Mutating a nanobody against a Sigma-70 family sigma factor

The starting design is a nanobody (VHH) that lies across a mostly helical surface of its target, a Sigma-70 family RNA polymerase sigma factor from Bacillota. All structures here are computed, and all outcomes are estimated from their interfaces rather than measured.

The target, possibly one domain of the full protein: MTAKDYLNRPFILNNKINDKLIKLECYKELSTSVSSPSFEEKFSGTRNLEPPFVRYLGKISDLEEEIKADYEQLEDMKKEIDAEIDKLEDPYEQLILRYRYLMFMPMNQIATKVHYTLRWTQRIHNRAIENFERVHPSSP

The starting nanobody: EVQLVESGGGVVQPGGSLRLSCVASRIDFSNNAMAWYRQTPGNQRDWLATIFNNGITIYADSVKGRFTVSRDNAKNTVYLQMNSLRPEDTALYYCRDMNYFYWGQGTLVTVSS

Folding the sequences together gives this model.
């Protein structure tokens, strides 16, 4: 695992959480909807007496629990990475890695925040990645 | 500097209600999930509820139906409406930013006769 792959783990997990939030919204809407009866739904209904909202309550509950667990994992992951960033000597390298990988900020916004050009910010970022790899050769 | 400031704690009788507030500063509030936790002495902080930037909410089983979380993005504020309070709800209540995982200082809620 490269240093970039390691540092990108919170972003990947955050995307998975967002996907689950979309699914959760869908299930909550379905649990309150009265869908038009279909031939398949009527046939299935004679063998399944549960109302539509009961069918989705278990799915909603499971998904809420998953999202909660994912946020706990995200927190642990960000704390781990923050502690590894702290090992860098240069405060600007630390700051840029935090903005990029813990706050999910694009490089042009980071450049504005640190009052550097985009090109110079990208150079510091690349140096930060190299120094991160050197301090943590077994971690990524 | 990021600040989360909770308020609205106090002493209330069993069965009573309280509304807690948390004002956030210097974070991108409208794009953050916000959460409430509580802590009793000698224990870890317990998660209670989360409200996401799109308004979806999730709750711990222990508070479902009694507590309601809401947000006002114009005021950078998250709220916790607590109803039907019980003595076991006595705790220090914290709000939390779920992007950067900062904590507030907490507000004390005491439920006693």
């Amino acid at each position: 695992m490269t240093a970039k792959d390691y540092l990108n783990r919170p972003f990947i997990l955050n995307n998975k959480i967002n996907d689950k939030l979309i699914k959760l919204e869908c299930y909550k809407e379905l649990s309150t909807s009265v869908s038009s009866p279909s031939f398949e739904e009527k046939f299935s209904g004679t063998r399944n007496l549960e109302p539509p909202f009961v069918r989705y309550l278990g799915k909603i509950s499971d998904l809420e629990e998953e999202i909660k667990a994912d946020y706990e994992q995200l927190e642990d992951m960000k704390k781990e990475i923050d502690a590894e960033i702290d090992k860098l000597e240069d405060p600007y390298e630390q700051l840029i890695l935090r903005y990029r990988y813990l706050m999910f900020m694009p490089m042009n916004q980071i450049a504005t925040k640190v009052h550097y050009t985009l090109r110079w910010t990208q150079r510091i970022h690349n140096r930060a990645i190299e120094n991160f790899e050197r301090v943590h050769p077994s971690s990524p | 500097e990021v600040q989360l400031v909770e308020s609205g704690g106090g002493v209330v009788q069993p069965g009573g209600s309280l509304r807690l507030s948390c004002v956030a500063s210097r974070i991108d509030f409208s794009n953050n999930a916000m959460a409430w936790y509580r802590q009793t002495p000698g224990n870890q902080r317990d998660w209670l509820a989360t409200i996401f930037n799109n308004g979806i909410t999730i709750y711990a089983d222990s508070v479902k139906g009694r507590f309601t979380v809401s947000r006002d993005n114009a005021k950078n504020t998250v709220y916790l409406q607590m109803n039907s309070l019980r003595p076991e709800d006595t705790a220090l209540y914290y709000c939390r930013d779920m992007n950067y995982f900062y904590w507030g200082q907490g507000t004390l809620v005491t439920v006693s006769s």

Numbering runs sequentially along each chain and follows no antibody scheme. In the nanobody's CDR2, F52 rests against target L21, I67 and Y71, I56 against target L24 and E25, and I58 against target E64, while T57 makes a backbone hydrogen bond to target K28. From the framework, W47 meets target K68, and K64 forms a salt bridge with target E64.

In CDR3, R96 pairs with target E75 but lies near the like-charged target K79. Binder M98 touches target Y71, N99 makes a backbone hydrogen bond to target K78, Y100 leans on target M103, and F101 covers target L74, E75 and K78. Each step mutates the best design so far, called the parent.

Step 1. F101K puts a lysine in place of the CDR3 ring that covers target L74, E75 and K78. The variant is predicted to bind far more weakly, and it has no reliable pose. Although lysine could in principle pair with E75, it gives up a broad nonpolar face and brings positive charge toward K78, either of which may be costly.

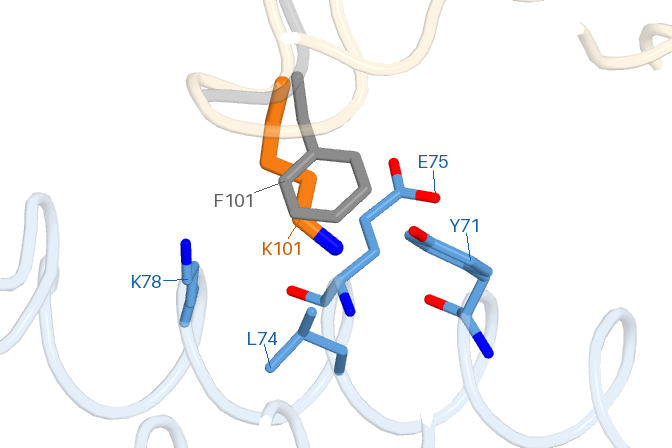
F101K is overlaid on the parent's pose, with the old side chain gray, the new one orange, and target Y71, L74, E75 and K78 blue. Dashes in these pictures mark polar contacts in a single prediction; the text follows the consensus of the predictions, so the two can differ.

Step 2. F52W and I56F enlarge two CDR2 residues, the first touching target L21, I67 and Y71, the second target L24 and E25. The result is a much poorer predicted binder that cannot be placed with confidence. Larger rings may crowd the helices, but the blame cannot be assigned to either mutation.

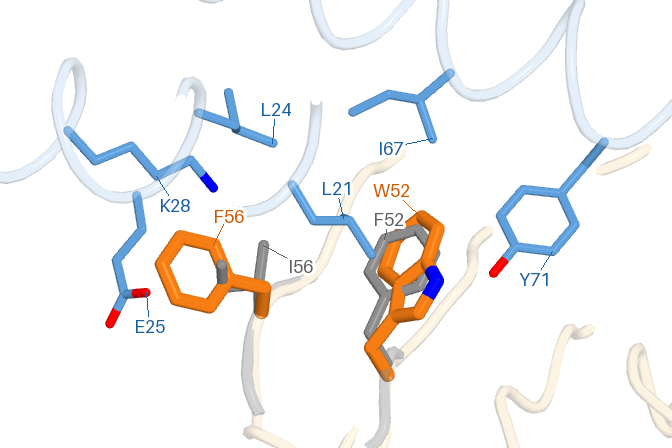
F52W and I56F are overlaid on the parent's pose beside target L21, L24, E25, I67 and Y71.

Step 3. F101M swaps the ring against target L74, E75 and K78 for a flexible, nonpolar chain. This is predicted to diminish binding greatly, and no dependable pose emerges. Hydrophobicity alone seems insufficient here, suggesting that the flat, rigid shape of phenylalanine matters.

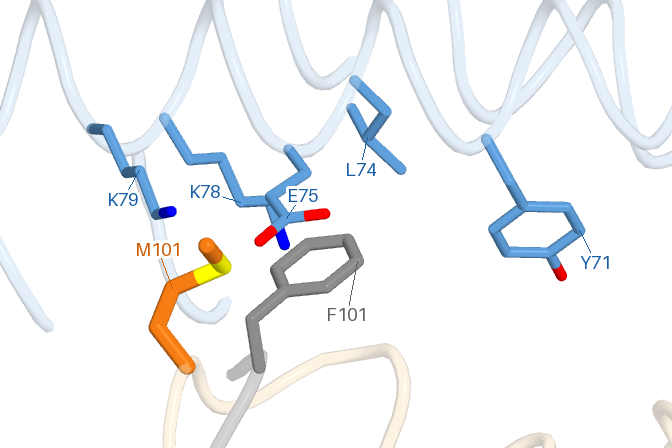
F101M is set on the parent's pose near target Y71, L74, E75 and K78.

Step 4. Y100L and F101V make two neighbors aliphatic, replacing the tyrosine on target M103 and the phenylalanine on target L74, E75 and K78. Together they give a far poorer predicted binder whose placement is uncertain. Losing the ring at 101 could be explanation enough, so the pair says little about leucine at 100.

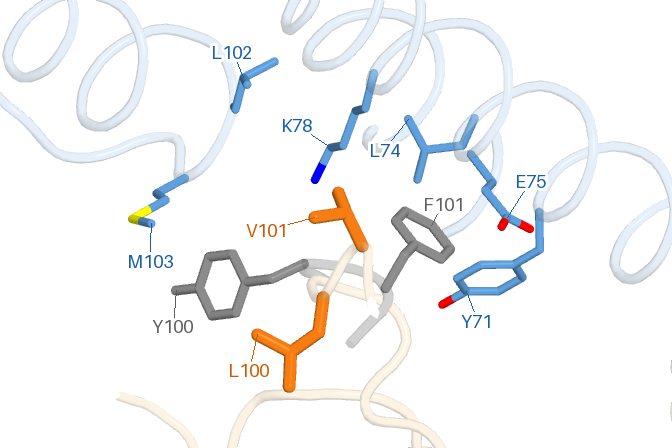
Y100L and F101V are laid onto the parent's pose with target L74, E75, K78, L102 and M103.

Step 5. N54Y enlarges a CDR2 residue that only grazes target E25, while Y100F removes the hydroxyl from the ring on target M103. The variant is predicted to bind much more weakly. Without a trustworthy pose, contacts cannot tell us whether the added bulk, the missing hydroxyl or both are responsible.

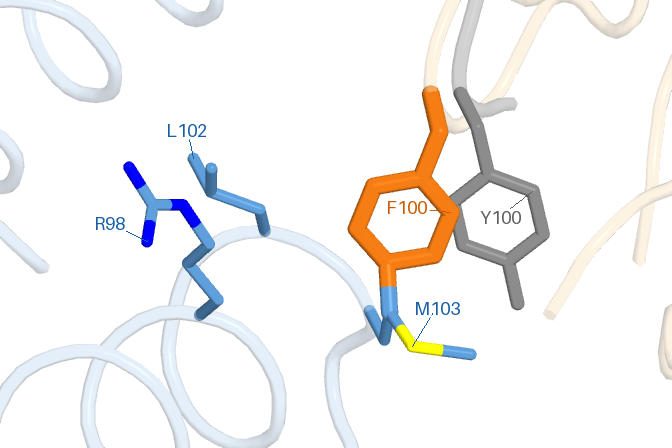
Y100F is shown with target R98, L102 and M103.

Step 6. I56L shifts the branch point of the side chain on target L24 and E25, and F101D puts an acid where the ring meets target L74, E75 and K78. The pair is predicted to diminish binding sharply, leaving the pose unresolved. A short carboxylate near E75 is a plausible cause, though I56L may contribute.

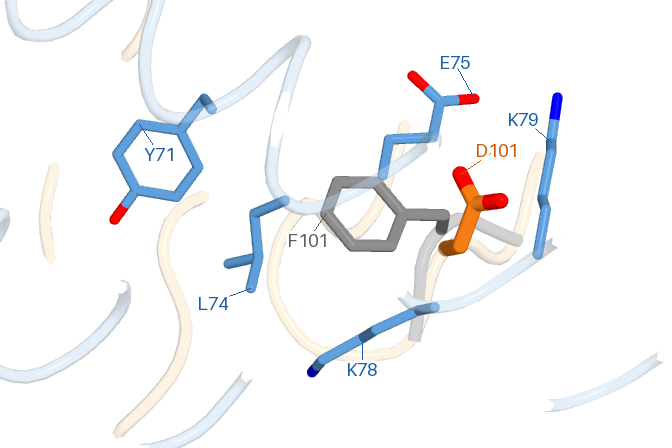
F101D is overlaid on the parent's pose among target L74, E75, K78 and K79.

Step 7. A33L lengthens a CDR1 residue that makes only glancing contact with target Y71. It yields a much poorer predicted binder with no settled pose. Binder F52 and M98 already lie against Y71, so there may be too little room for a leucine.

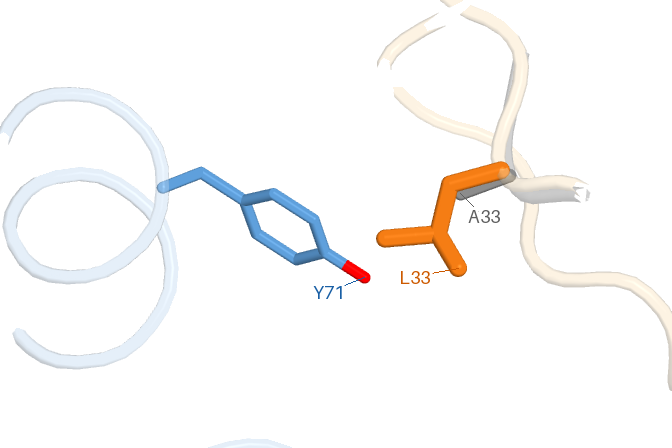
A33L is laid onto the parent's pose next to target Y71.

Step 8. Y100S trades the ring leaning on target M103 for a small polar side chain. The variant is predicted to bind more weakly, though the loss is smaller than in the preceding steps. Its pose is uncertain, but serine probably offers the methionine too little nonpolar surface.

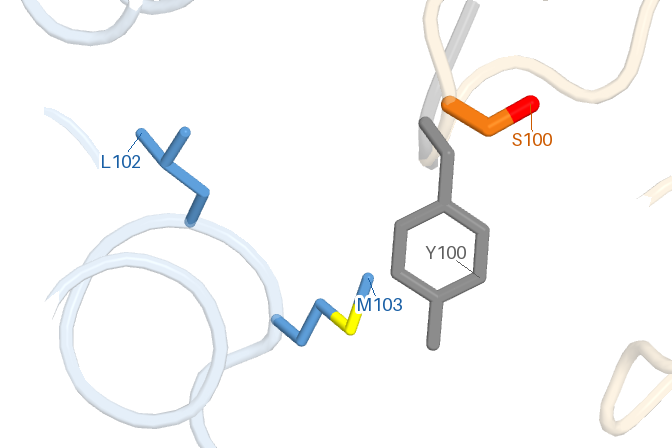
Y100S is set on the parent's pose beside target L102 and M103.

Step 9. Y100T and F101I introduce beta-branched residues in place of the rings on target M103 and on target L74, E75 and K78. This is a far poorer predicted binder, and it cannot be positioned reliably. Lost ring surface or a stiffer loop could be at work, and the two mutations cannot be separated.

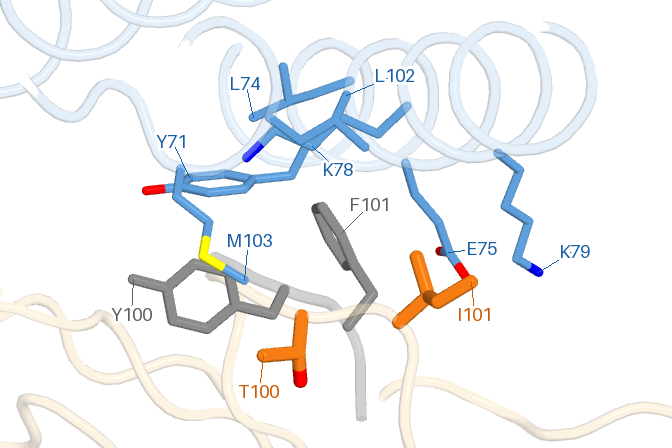
Y100T and F101I are overlaid on the parent's pose with target L74, E75, K78 and M103.

Step 10. Y100R replaces the tyrosine on target M103 with a long, positively charged side chain. The mutation is predicted to diminish binding greatly and gives no credible pose. A charge probably suits the nonpolar patch around target L102 and M103 badly. The starting design is still the parent.

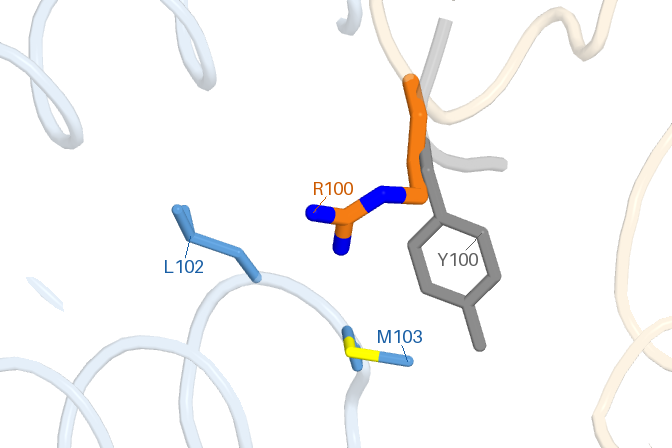
Y100R appears with target L102 and M103.

Step 11. N99F places a ring at the CDR3 position that makes a backbone hydrogen bond to target K78. The variant is predicted to bind far more tightly and becomes the parent. The hydrogen bond survives, and F99 now lies against target M103 and the loop residue F104, so newly buried nonpolar surface is the likely benefit. Elsewhere, binder I56 gains contact with target K28, while binder K64 loses its salt bridge to target E64.

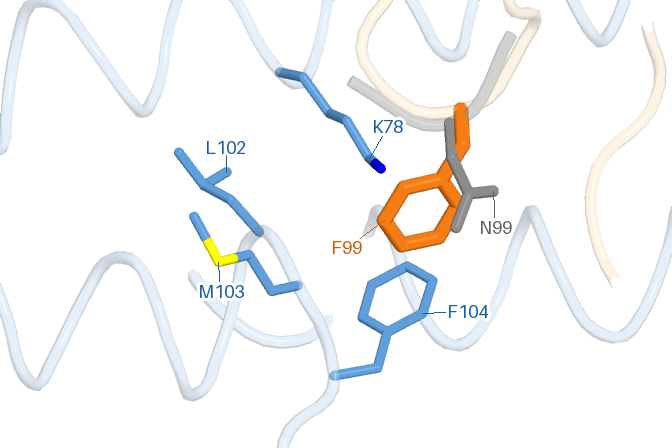
N99F is shown with target K78, L102, M103 and F104.

Step 12. Y100L, this time alone, replaces the tyrosine against target M103. It is predicted to boost binding and is carried forward with N99F. Leucine touches the same methionine, so the contacts do not explain the gain, although a compact nonpolar residue may fit better beside F99. This mutation was also part of step 4, a reminder that a pair's outcome need not apply to each member.

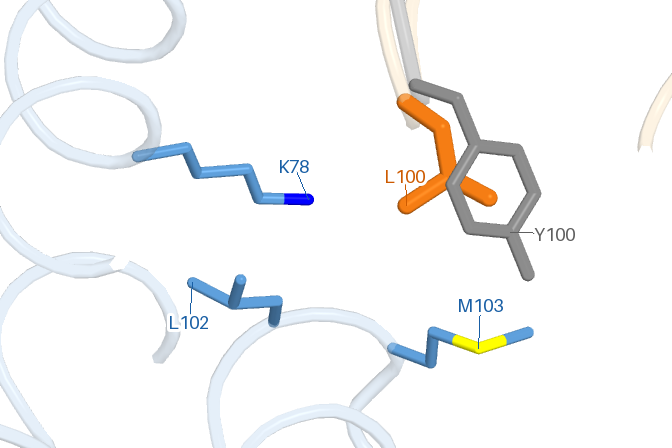
Y100L is seen beside target K78, L102 and M103.

Step 13. F99Q puts a polar amide at the position that contacts target M103 and F104 and hydrogen-bonds to target K78. The variant is a much poorer predicted binder than its parent. Glutamine still reaches M103 but loses both F104 and the backbone bond, which probably accounts for the drop. Farther away, binder I56 exchanges target L24 and K28 for L21, and binder K64 regains its salt bridge to target E64.

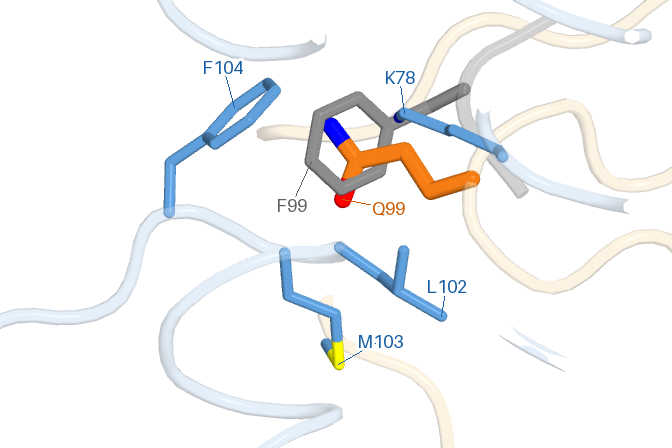
F99Q appears with target K78, L102, M103 and F104.

Step 14. F101V shrinks the residue that, in the current parent, rests on target Y71, L74 and E75. The variant is predicted to bind far more weakly and lacks a reliable pose. Valine is probably too short to span these residues, even with F99 adding contacts nearby.

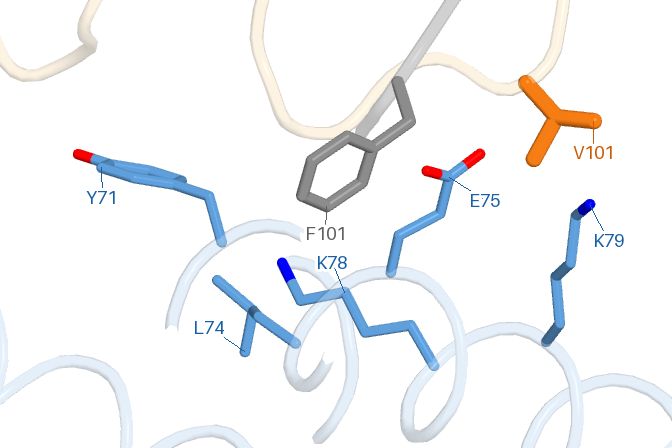
F101V is laid onto the parent's pose near target Y71, L74, E75 and K78.

Step 15. I58M alters the CDR2 residue on target E64 and K68, and R96K alters the CDR3 partner of target E75. The combination is a better predicted binder, and both mutations pass into the parent. M58 keeps the old contacts and also reaches target L24, K96 preserves the salt bridge, and binder F101 regains target K78. The longer reach of methionine is a plausible contributor, but neither mutation is tested alone.

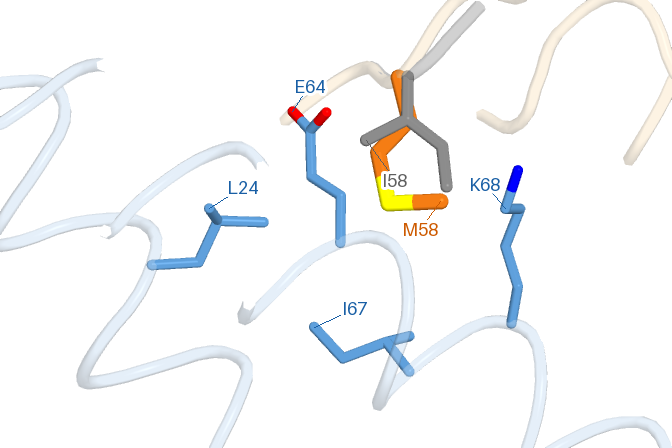
I58M is shown among target L24, E64, I67 and K68.

Step 16. F101I substitutes a branched aliphatic chain for the ring now touching target Y71, L74, E75 and K78. This is predicted to diminish binding severely, with no well-defined pose. Like methionine and valine, isoleucine apparently cannot reproduce the broad face that phenylalanine lays along the helix.

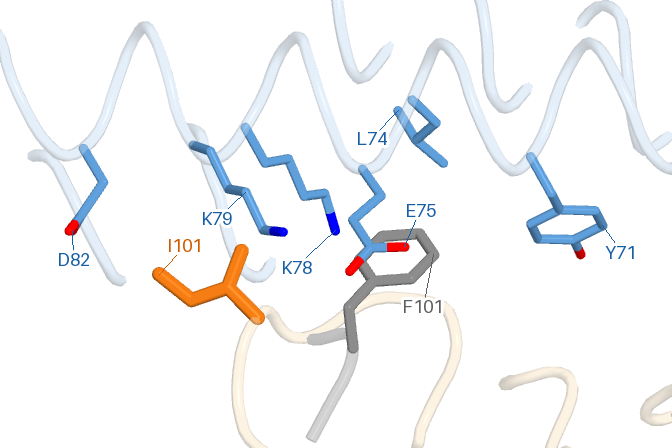
F101I appears with target Y71, L74, E75, K78, K79 and D82.

Step 17. K96Y replaces the lysine paired with target E75, and F101H puts a smaller, polar ring in place of the one on target Y71, L74, E75 and K78. A far poorer predicted binder results, and its placement is in doubt. Tyrosine cannot form the salt bridge and histidine is less hydrophobic than phenylalanine, so either could be responsible.

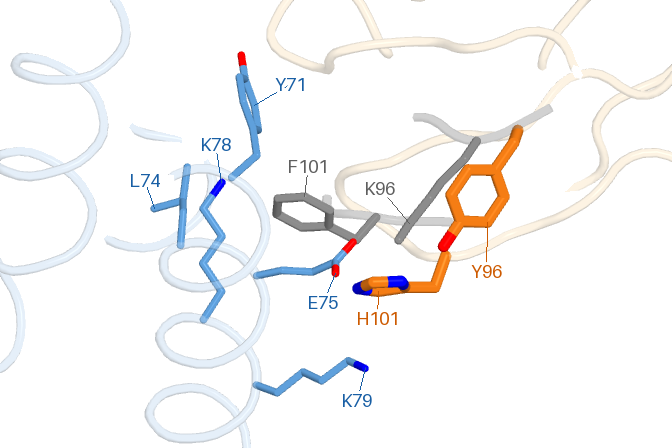
K96Y and F101H are shown with target Y71, L74, E75, K78 and K79.

Step 18. M58A trims the side chain spanning target L24, E64 and K68 to a methyl group. The variant is predicted to bind much more weakly, so the parent keeps M58. Alanine merely brushes E64 and reaches neither of the others, suggesting that this space needs filling.

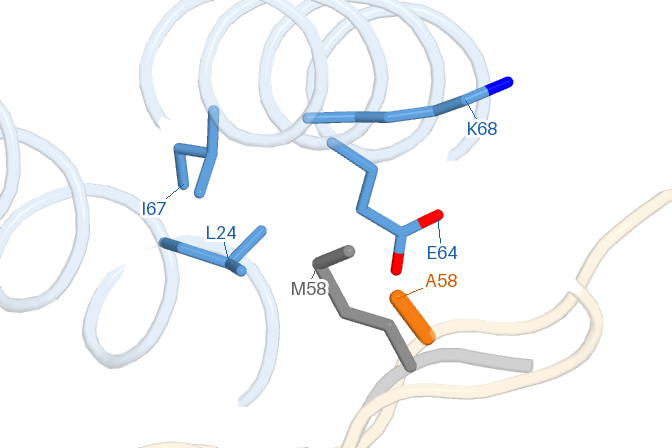
M58A is seen with target L24, E64, I67 and K68.

The best design overall comes from step 15 and carries I58M, R96K, N99F and Y100L. It is predicted to bind far more tightly than the starting nanobody, and its interface is modelled with confidence.

Its sequence: EVQLVESGGGVVQPGGSLRLSCVASRIDFSNNAMAWYRQTPGNQRDWLATIFNNGITMYADSVKGRFTVSRDNAKNTVYLQMNSLRPEDTALYYCKDMFLFYWGQGTLVTVSS

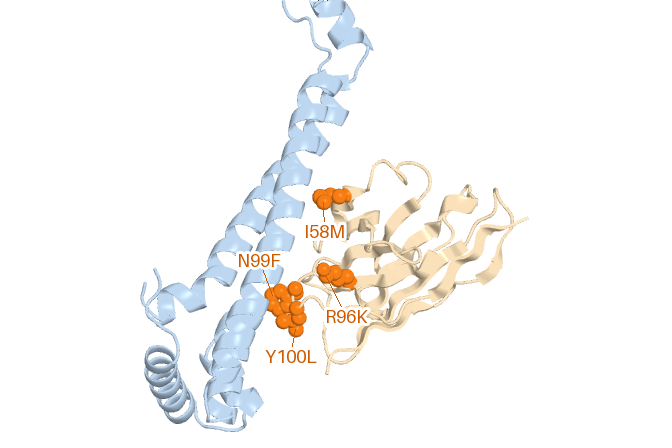
The whole final complex shows the target in pale blue and the binder in pale orange, with side chains that differ from the start as orange spheres.

Against this target, the predictions favor a largely nonpolar CDR3 with phenylalanine at both 99 and 101. Binder F101 lies along target Y71, L74, E75 and K78, and no replacement tried matches it. Binder F99 covers target M103 and F104 while keeping the backbone bond to K78. Between them, leucine is preferred to tyrosine at 100, and at 96 either lysine or arginine supplies a positive partner for target E75.

In CDR2, the predictions favor a substantial hydrophobic side chain at 58, where methionine spans target L24, E64 and K68. The best design also keeps the contacts of binder F52, I56 and T57, along with W47 in the framework and M98 in CDR3, while the salt bridge from binder K64 appears dispensable. The predictions argue against lysine or aliphatic residues at 101, polar amides at 99, serine or arginine at 100, alanine at 58, leucine at 33, and enlarging 52 and 56 together.